# Side-chain changes in a minibinder against a Moraxella boevrei DUF934 protein

The binder covered a surface made mainly of an extended loop and a neighbouring helix on its target, a DUF934 domain-containing protein from Moraxella boevrei. The loop offered backbone hydrogen-bonding groups and acidic side chains, while the helix presented both hydrophobic and polar residues. All structures and outcomes described here were computed, and none was tested experimentally.

Target sequence: MPVINTEKILDISSEIIEFNQTLLLDNLTLTSDIDTNVDEVIVKANTLEFDDENLVKNLLDFLISLKNITDKKIGLQLSGEVDFAKIKPFLSQIFTNISLIVIDFAGFRDGRGYSFAKQLQHDSRFSPNLTLRATGGLIADSLPLLQRVGFSEFVVDDAVFKPHFFEHFDKIRHYYDGKSSQILPMFAHLQG

Starting minibinder, 63 residues: SEPERVIILPKEDAEDAKKVLEKTGIPYIEFGPAGENFSSVRFPNKKIADEFKKAFEKYIKEN

Computed backbone of the complex, before any changes:
Amino acid sequence: MPVINTEKILDISSEIIEFNQTLLLDNLTLTSDIDTNVDEVIVKANTLEFDDENLVKNLLDFLISLKNITDKKIGLQLSGEVDFAKIKPFLSQIFTNISLIVIDFAGFRDGRGYSFAKQLQHDSRFSPNLTLRATGGLIADSLPLLQRVGFSEFVVDDAVFKPHFFEHFDKIRHYYDGKSSQILPMFAHLQG
Amino acid sequence: SEPERVIILPKEDAEDAKKVLEKTGIPYIEFGPAGENFSSVRFPNKKIADEFKKAFEKYIKEN
Repeated sequence: MPVINTEKILDISSEIIEFNQTLLLDNLTLTSDIDTNVDEVIVKANTLEFDDENLVKNLLDFLISLKNITDKKIGLQLSGEVDFAKIKPFLSQIFTNISLIVIDFAGFRDGRGYSFAKQLQHDSRFSPNLTLRATGGLIADSLPLLQRVGFSEFVVDDAVFKPHFFEHFDKIRHYYDGKSSQILPMFAHLQG
Repeated sequence: SEPERVIILPKEDAEDAKKVLEKTGIPYIEFGPAGENFSSVRFPNKKIADEFKKAFEKYIKEN
């Protein structure tokens, strides 16, 4: 399934590591095998309970361990169902150790992922260099809504989107006397 | 040409991993701590990393 932004299909390779509460207990005696030549390493923590402080500290140490063994981009994938209040105490450590957050949408009707993404971006520790990527149950109608919320990258299914990957995004641009901002006026409306 | 592979394991498994590497003679590039609770082993390629994973799993089952 390709990753796209608003203009093109991105040519990126990813290593995926499953990191969940059940696998921590059963599979930490097993090894995580990482290809060092990929563009990014994504840690999937979709099932992690953020109210178990020891499990979260182990995830944070794992992210730090990844930074020590690779210079590639490190991403964290979370379920859109994660309770913001539970993850909030850990965001400083999360945001300083990754450059990509992937939100997994359970289905196209799941509004919790939109709310969660807005809460992450409104947190004062959120960096503008941090990329938001949407994955899961995406449909064409989701793309402009996700774009308005602040997502810049989208994991899309060819069966759903091909050949019309880019037609669904809002393409409003300002061309006047050289003082225009690019897309910012459109995103300003999302806050109202 | 072939990408290196890094295997991350809990630090409590580091001594067993060391014993497996010594017993089998499987070549590795570096081995040591990666974070507070994890160690890592870097291998020249996927084939050698896979040989280590098989040997380590066998060792854990037998011990």

In the starting model, the binder's first strand and the loop leading into it ran alongside the target loop. Binder E4, V6 and I8 formed backbone hydrogen bonds with target T36, I34 and S32, respectively. Binder residues A34 to F38 lay against the target helix, around D61, F62, S65 and N68. This design served as the first lead.

## Design 1: A34E

Replacing alanine with glutamate in a binder loop, A34E, made the modelled interaction much weaker. A34 had rested against target S65 and hydrogen-bonded through its backbone to target N68. E34 held no lasting contact, and binder G35 lost its backbone bond to target S65, although binder I60 now reached target L28. A long, charged side chain probably fitted poorly so close to the helix. The starting design remained the current lead.

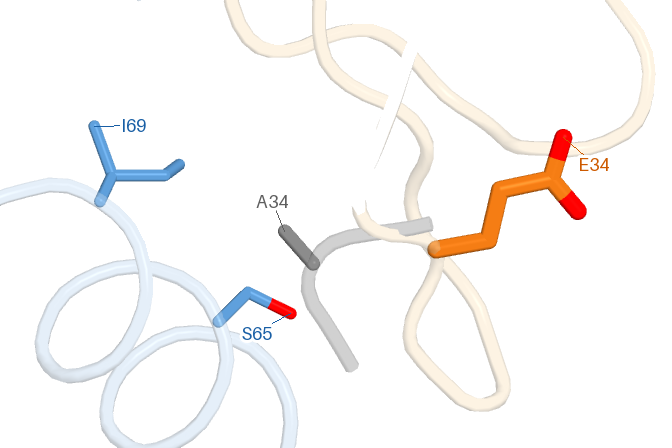
A34E is shown with the old side chain in gray, the new one in orange, and target S65 and I69 in blue. Dashes in these pictures mark polar contacts in a single prediction; the text goes by what most predictions agree on, which may be fewer bonds.

## Design 2: I7F

I7F, in the binder's first strand, was predicted to improve binding. Isoleucine had only grazed target T31, S32 and D33, whereas phenylalanine lay against target L30, S32 and D33. The broad ring plausibly covered loop surface that isoleucine could not reach.

Target D33 also gained packing from binder R5 and exchanged its salt bridge with binder K53 for one with K46. Binder I8 lost its backbone bond to target S32. The I7F design became the current lead.

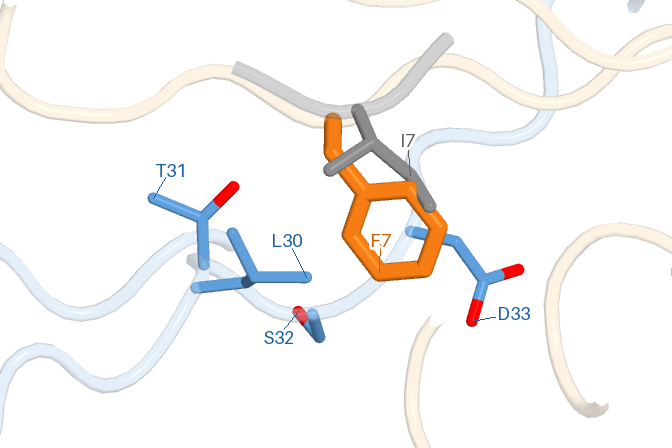
I7F is shown with target L30, T31, S32 and D33.

## Design 3: D13N

Predicted affinity was lower with D13N, in the binder's first helix. Neither aspartate nor its neutral counterpart made a persistent contact with the target, so local contacts did not explain the result. Elsewhere, the salt bridge between binder K46 and target D33 disappeared. The change was dropped.

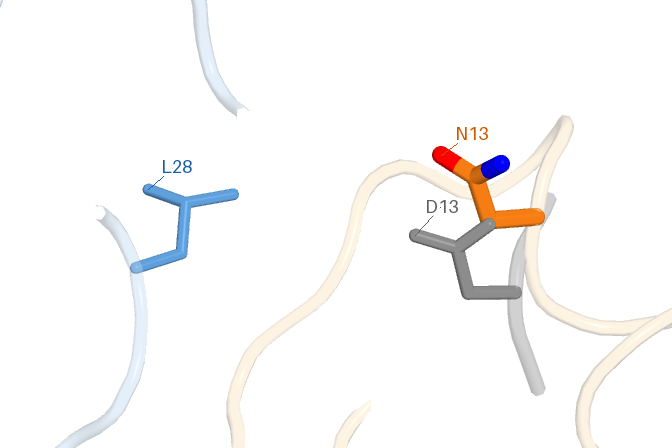
D13N is shown with target L28.

## Design 4: V6I

V6I lengthened a first-strand side chain by one carbon and was predicted to be strongly damaging. Like valine, isoleucine paired with the backbone of target I34 and touched target T36 and I69. The losses fell on its neighbours: binder R5's salt bridge to target D35, F7's packing against target S32, and I8's backbone bond to target T31. The added bulk may have nudged the strand out of position, and valine was kept.

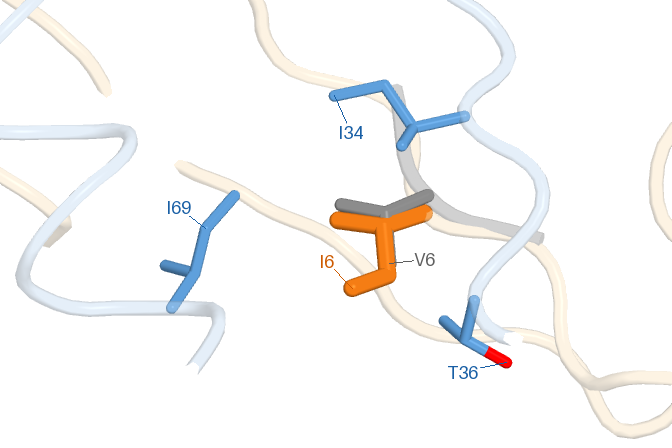
V6I appears beside target I34, T36 and I69.

## Design 5: E57K

The charge reversal E57K, in the binder's second helix, greatly reduced predicted binding. Glutamate had made marginal contact with target T29, and lysine found no regular partner. Binder F7 lost contact with target S32, I8 its bond to target T31, and K46 its salt bridge to target D33. The effect seemed indirect, with no clear cause in the contacts. The change was discarded.

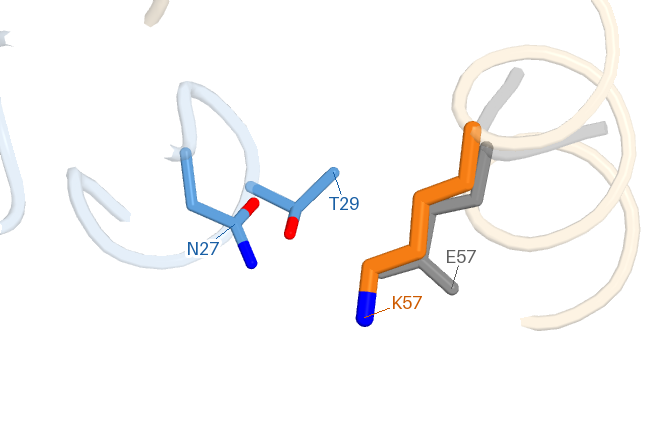
E57K is shown with target N27 and T29.

## Design 6: I8F

With I8F in the first strand, the modelled interaction became far weaker. Isoleucine had nestled among target I34, F62, L66 and I69, a hydrophobic patch spanning loop and helix, while its backbone bonded to target T31. The phenylalanine variant could not be placed reliably on the target. Its rigid ring was probably too large for the space, and I8 stayed.

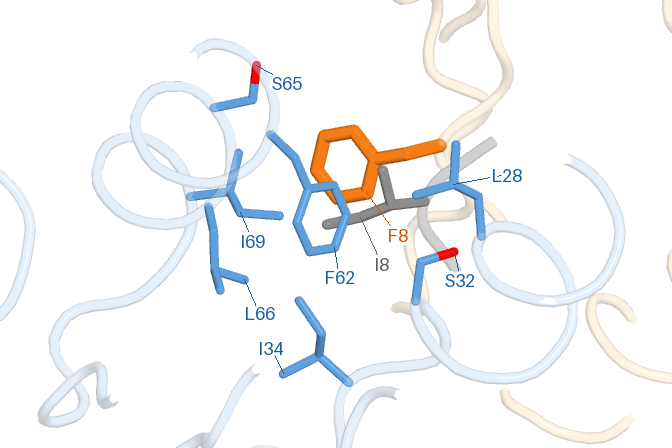
I8F is shown with target residues including I34, F62, L66 and I69.

## Design 7: V6L

V6L was predicted to impair binding severely. Valine had paired with the backbone of target I34 and fitted against target T36 and I69, but leucine left the binder's position uncertain. Both larger aliphatic residues had now fared badly here, suggesting that size mattered as well as hydrophobicity. The current lead still carried only I7F.

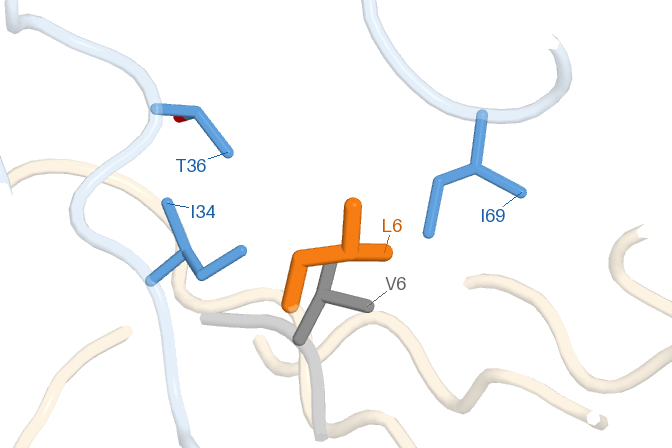
V6L appears beside target I34, T36 and I69.

## Design 8: E4D

Shortening an acidic side chain just before the first strand, E4D, lowered predicted affinity. Aspartate preserved glutamate's backbone hydrogen bonds to target T36. Binder N37 even gained a hydrogen bond to target N58, and binder F38 reached target L24. These contacts did not account for the decline, and the change was not kept.

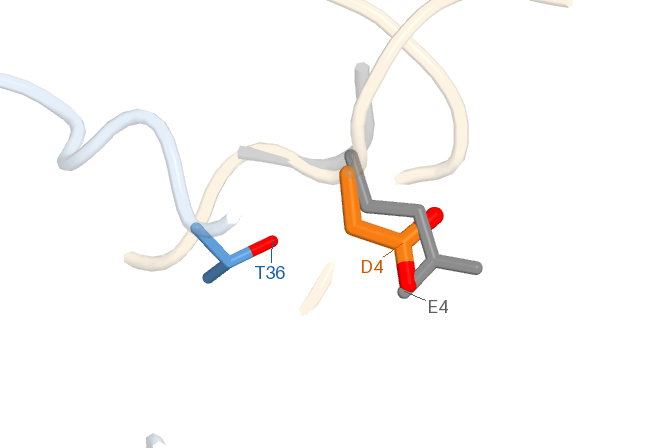
E4D is shown with target T36.

## Design 9: F38V

Predicted binding fell sharply with F38V, in the binder's third strand. The phenylalanine ring had leaned on target D61 and F62, and with valine no dependable arrangement of the complex emerged. A short, branched side chain probably could not span the distance to the target helix. F38 was retained.

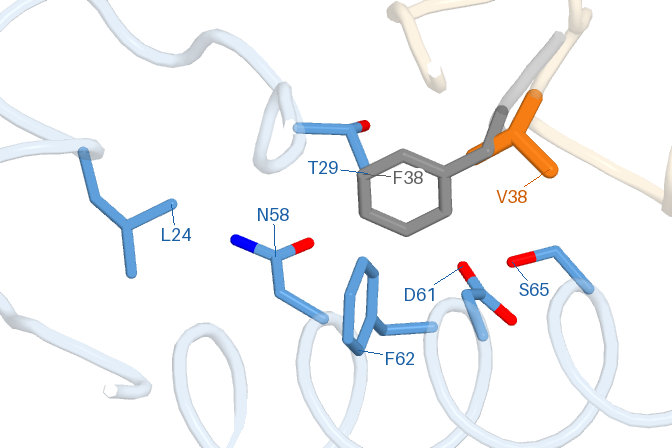
F38V is shown with target residues including N58, D61, F62 and S65.

## Design 10: R5A

R5A, in the first strand, was predicted to be highly damaging. Arginine had lain along target D33 and D35 and formed salt bridges with them. Alanine offered neither the reach nor the positive charge, which may explain why the variant had no well-defined position on the target. The current lead stood.

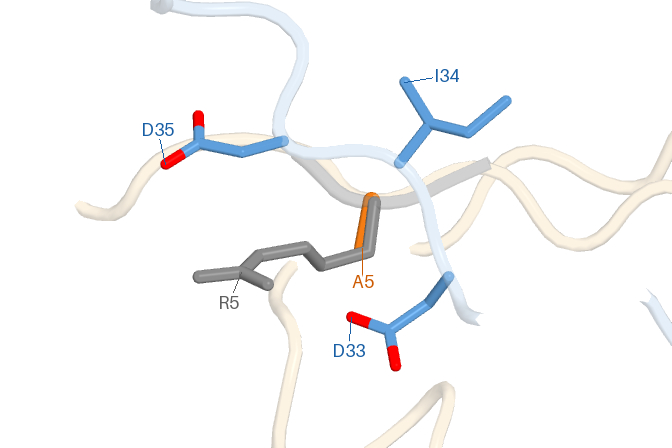
R5A is overlaid on the earlier design's pose, with target D33, I34 and D35.

## Design 11: R5L

R5L also gave much lower predicted affinity, and was set aside. Leucine restored some of the bulk that alanine lacked, yet the binder again could not be positioned with confidence. Together, these variants suggested that target D33 and D35 favored a long, positively charged partner, for which hydrocarbon alone was a poor substitute.

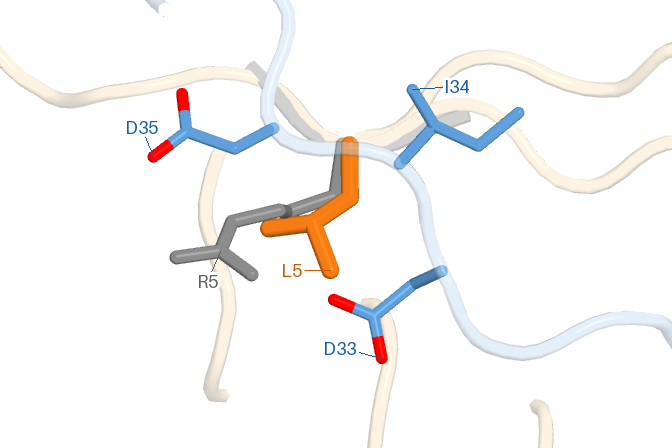
R5L is overlaid on the earlier design's pose, with target D33, I34 and D35.

## Design 12: G35S

The modelled interaction got stronger with G35S, in the binder loop facing the target helix. Glycine had made a backbone hydrogen bond to target S65. Serine instead sat against that residue and hydrogen-bonded to target D61. Binder N37 gained packing against target D61, as did binder P10 and F56 against target T29.

A small hydroxyl-bearing side chain suits a nearby carboxylate, and replacing flexible glycine may also have steadied the loop. I7F+G35S became the current lead.

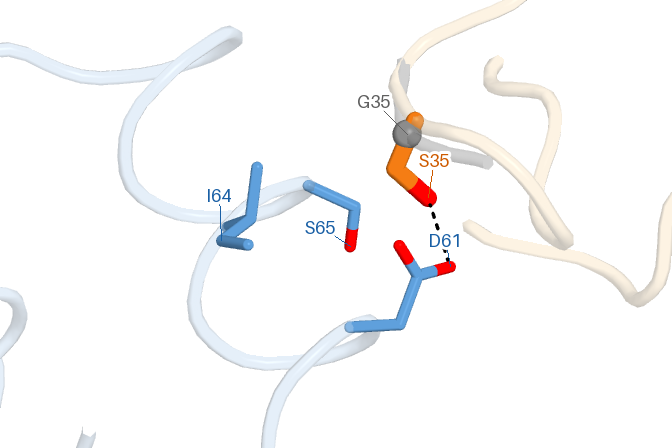
G35S is shown with target D61, I64 and S65.

## Design 13: R42I

R42I, in the third strand, was predicted to impair binding greatly. Arginine had donated a hydrogen bond to the backbone of target I69, which an isoleucine side chain cannot do. The variant's placement was unreliable, so the loss of that bond was only a possible explanation. Arginine stayed.

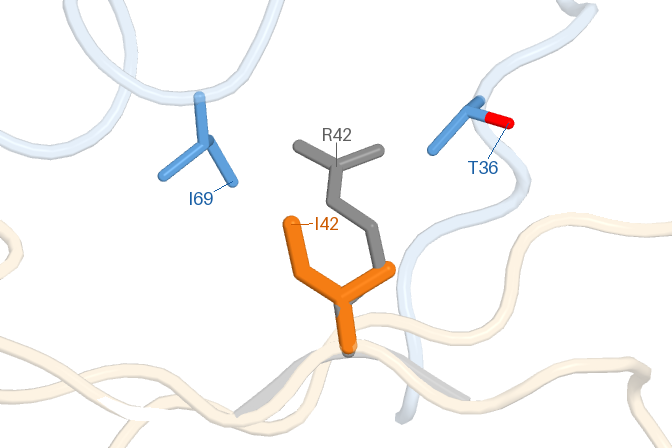
R42I is overlaid on the earlier design's pose, with target T36 and I69.

## Design 14: K53H

K53H, in the second helix, was predicted to be tolerated, leaving binding about the same. Lysine had only brushed target L30, while the histidine ring settled against it. K53 had already lost its salt bridge to target D33 when I7F was introduced, which perhaps made its charge dispensable. With no clear gain, the change was not carried forward.

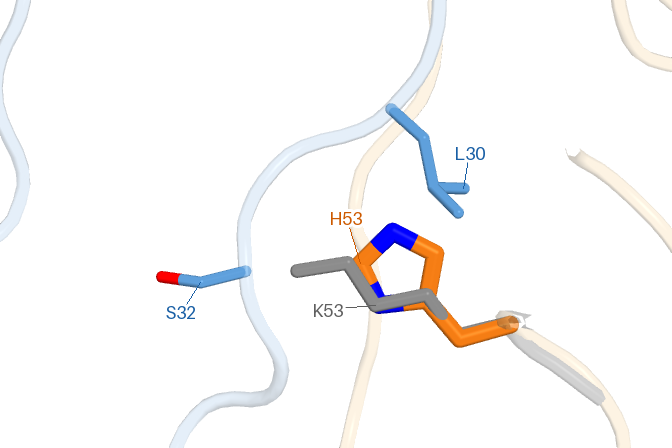
K53H appears beside target L30 and S32.

## Design 15: F38H

Predicted binding was reduced by F38H. Histidine kept phenylalanine's contacts with target D61 and F62 and added a hydrogen bond to that aspartate, while binder S35 reached target I64. Considered alongside F38V, this suggested that a smaller, polar ring could only partly replace a large hydrophobic one, even with an extra hydrogen bond. The current lead kept F38.

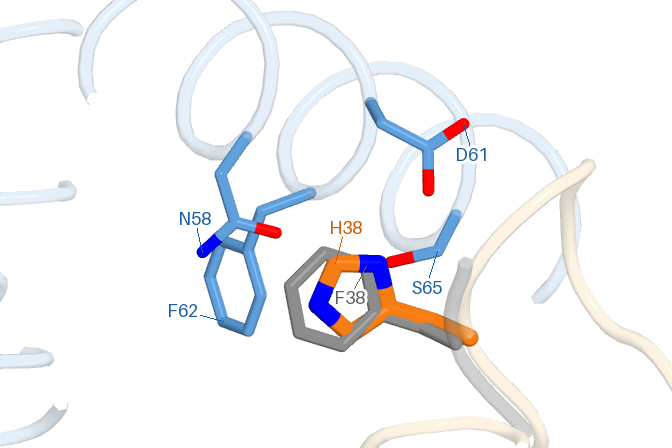
F38H is shown with target N58, D61, F62 and S65.

## Design 16: S35Y

S35Y made the modelled interaction far weaker. Tyrosine spread across target D61, I64 and S65 but lacked serine's hydrogen bond to the aspartate, and the binder shifted. Binder E36 now touched target D61 but lost its backbone bond to it, and binder P10 and D13 came away from target T29. The ring apparently found room at the expense of the wider interface, and serine was retained.

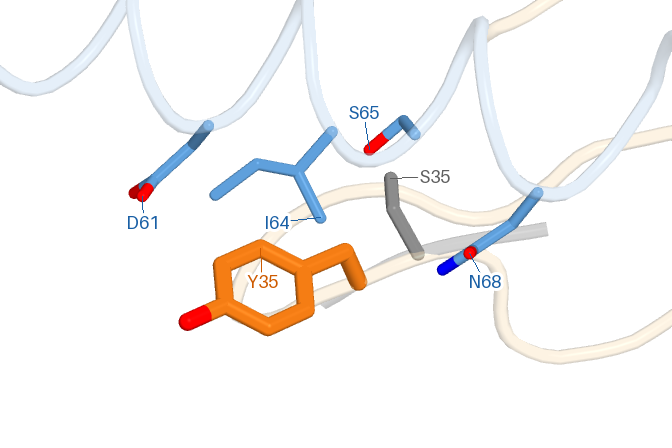
S35Y is shown with target D61, I64, S65 and N68.

## Design 17: E36I

Predicted affinity was much lower with E36I, in the same binder loop. Glutamate had placed its negative charge near target D61, and isoleucine removed this apparent repulsion while keeping the backbone hydrogen bond. Binder S35 gained a bond to the backbone of target D61, but binder F52 lost contact with target L30. These differences did not readily explain so large a decline. The change was rejected.

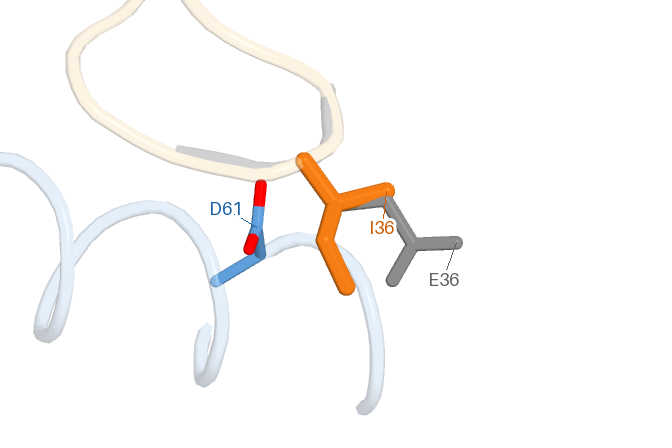
E36I appears beside target D61.

## Design 18: F7Y

Adding a hydroxyl to the first-strand ring, F7Y, left predicted binding essentially unchanged. Tyrosine covered target L30, S32 and D33 as phenylalanine had, and also met target T31. Binder S35 gained contact with target I64, while binder F56 left target T29. The shared aromatic ring seemed to matter more than the hydroxyl, and F7 remained.

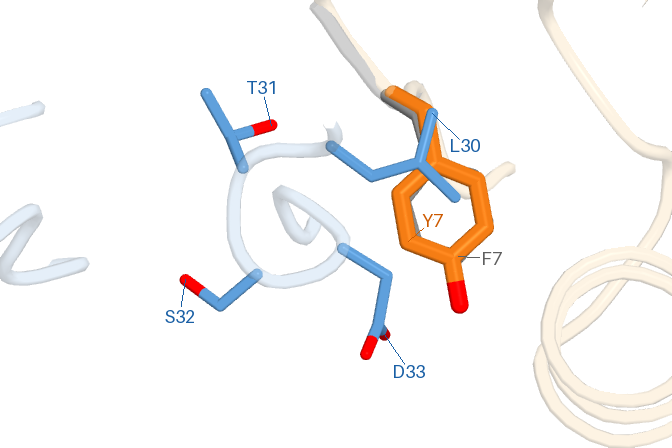
F7Y is shown with target L30, T31, S32 and D33.

## The final design

The best design overall was I7F+G35S. Its predicted binding was much stronger than that of the starting design, and its interface was modelled with confidence.

Final sequence: SEPERVFILPKEDAEDAKKVLEKTGIPYIEFGPASENFSSVRFPNKKIADEFKKAFEKYIKEN

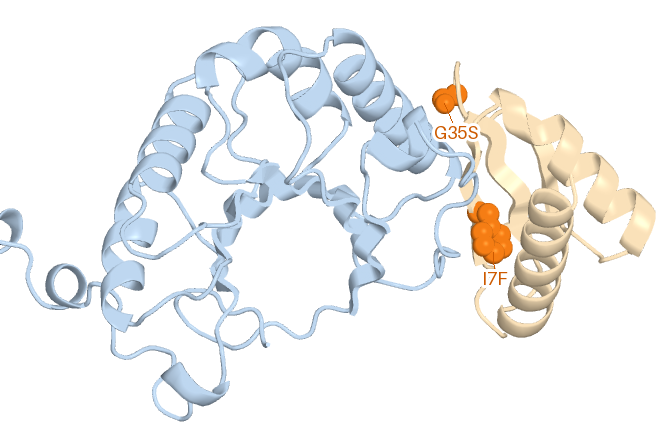
The final complex is shown with the target in pale blue, the binder in pale orange, and the side chains changed by I7F+G35S as orange spheres.

## What this target wanted from a binder

The predictions favored a binder backbone paired with target T31, I34 and T36, carrying closely fitted side chains. Binder position 5 did best with arginine facing target D33 and D35, position 6 with compact valine, and position 8 with isoleucine in the hydrophobic patch. Position 7 preferred an aromatic ring, either phenylalanine or tyrosine, over the target loop.

Along the target helix, the models favored small residues at binder positions 34 and 35, with serine at 35 bonding to target D61. They also favored phenylalanine at binder position 38 against target F62, and arginine at 42 reaching the backbone of target I69.

The predictions argued against extra bulk at binder positions 6 and 8, glutamate at 34, tyrosine at 35, smaller residues at 38, and nonpolar replacements for R5 or R42. They also favored keeping binder E4, D13, E36 and E57, where changes that looked harmless from the local contacts still reduced predicted binding.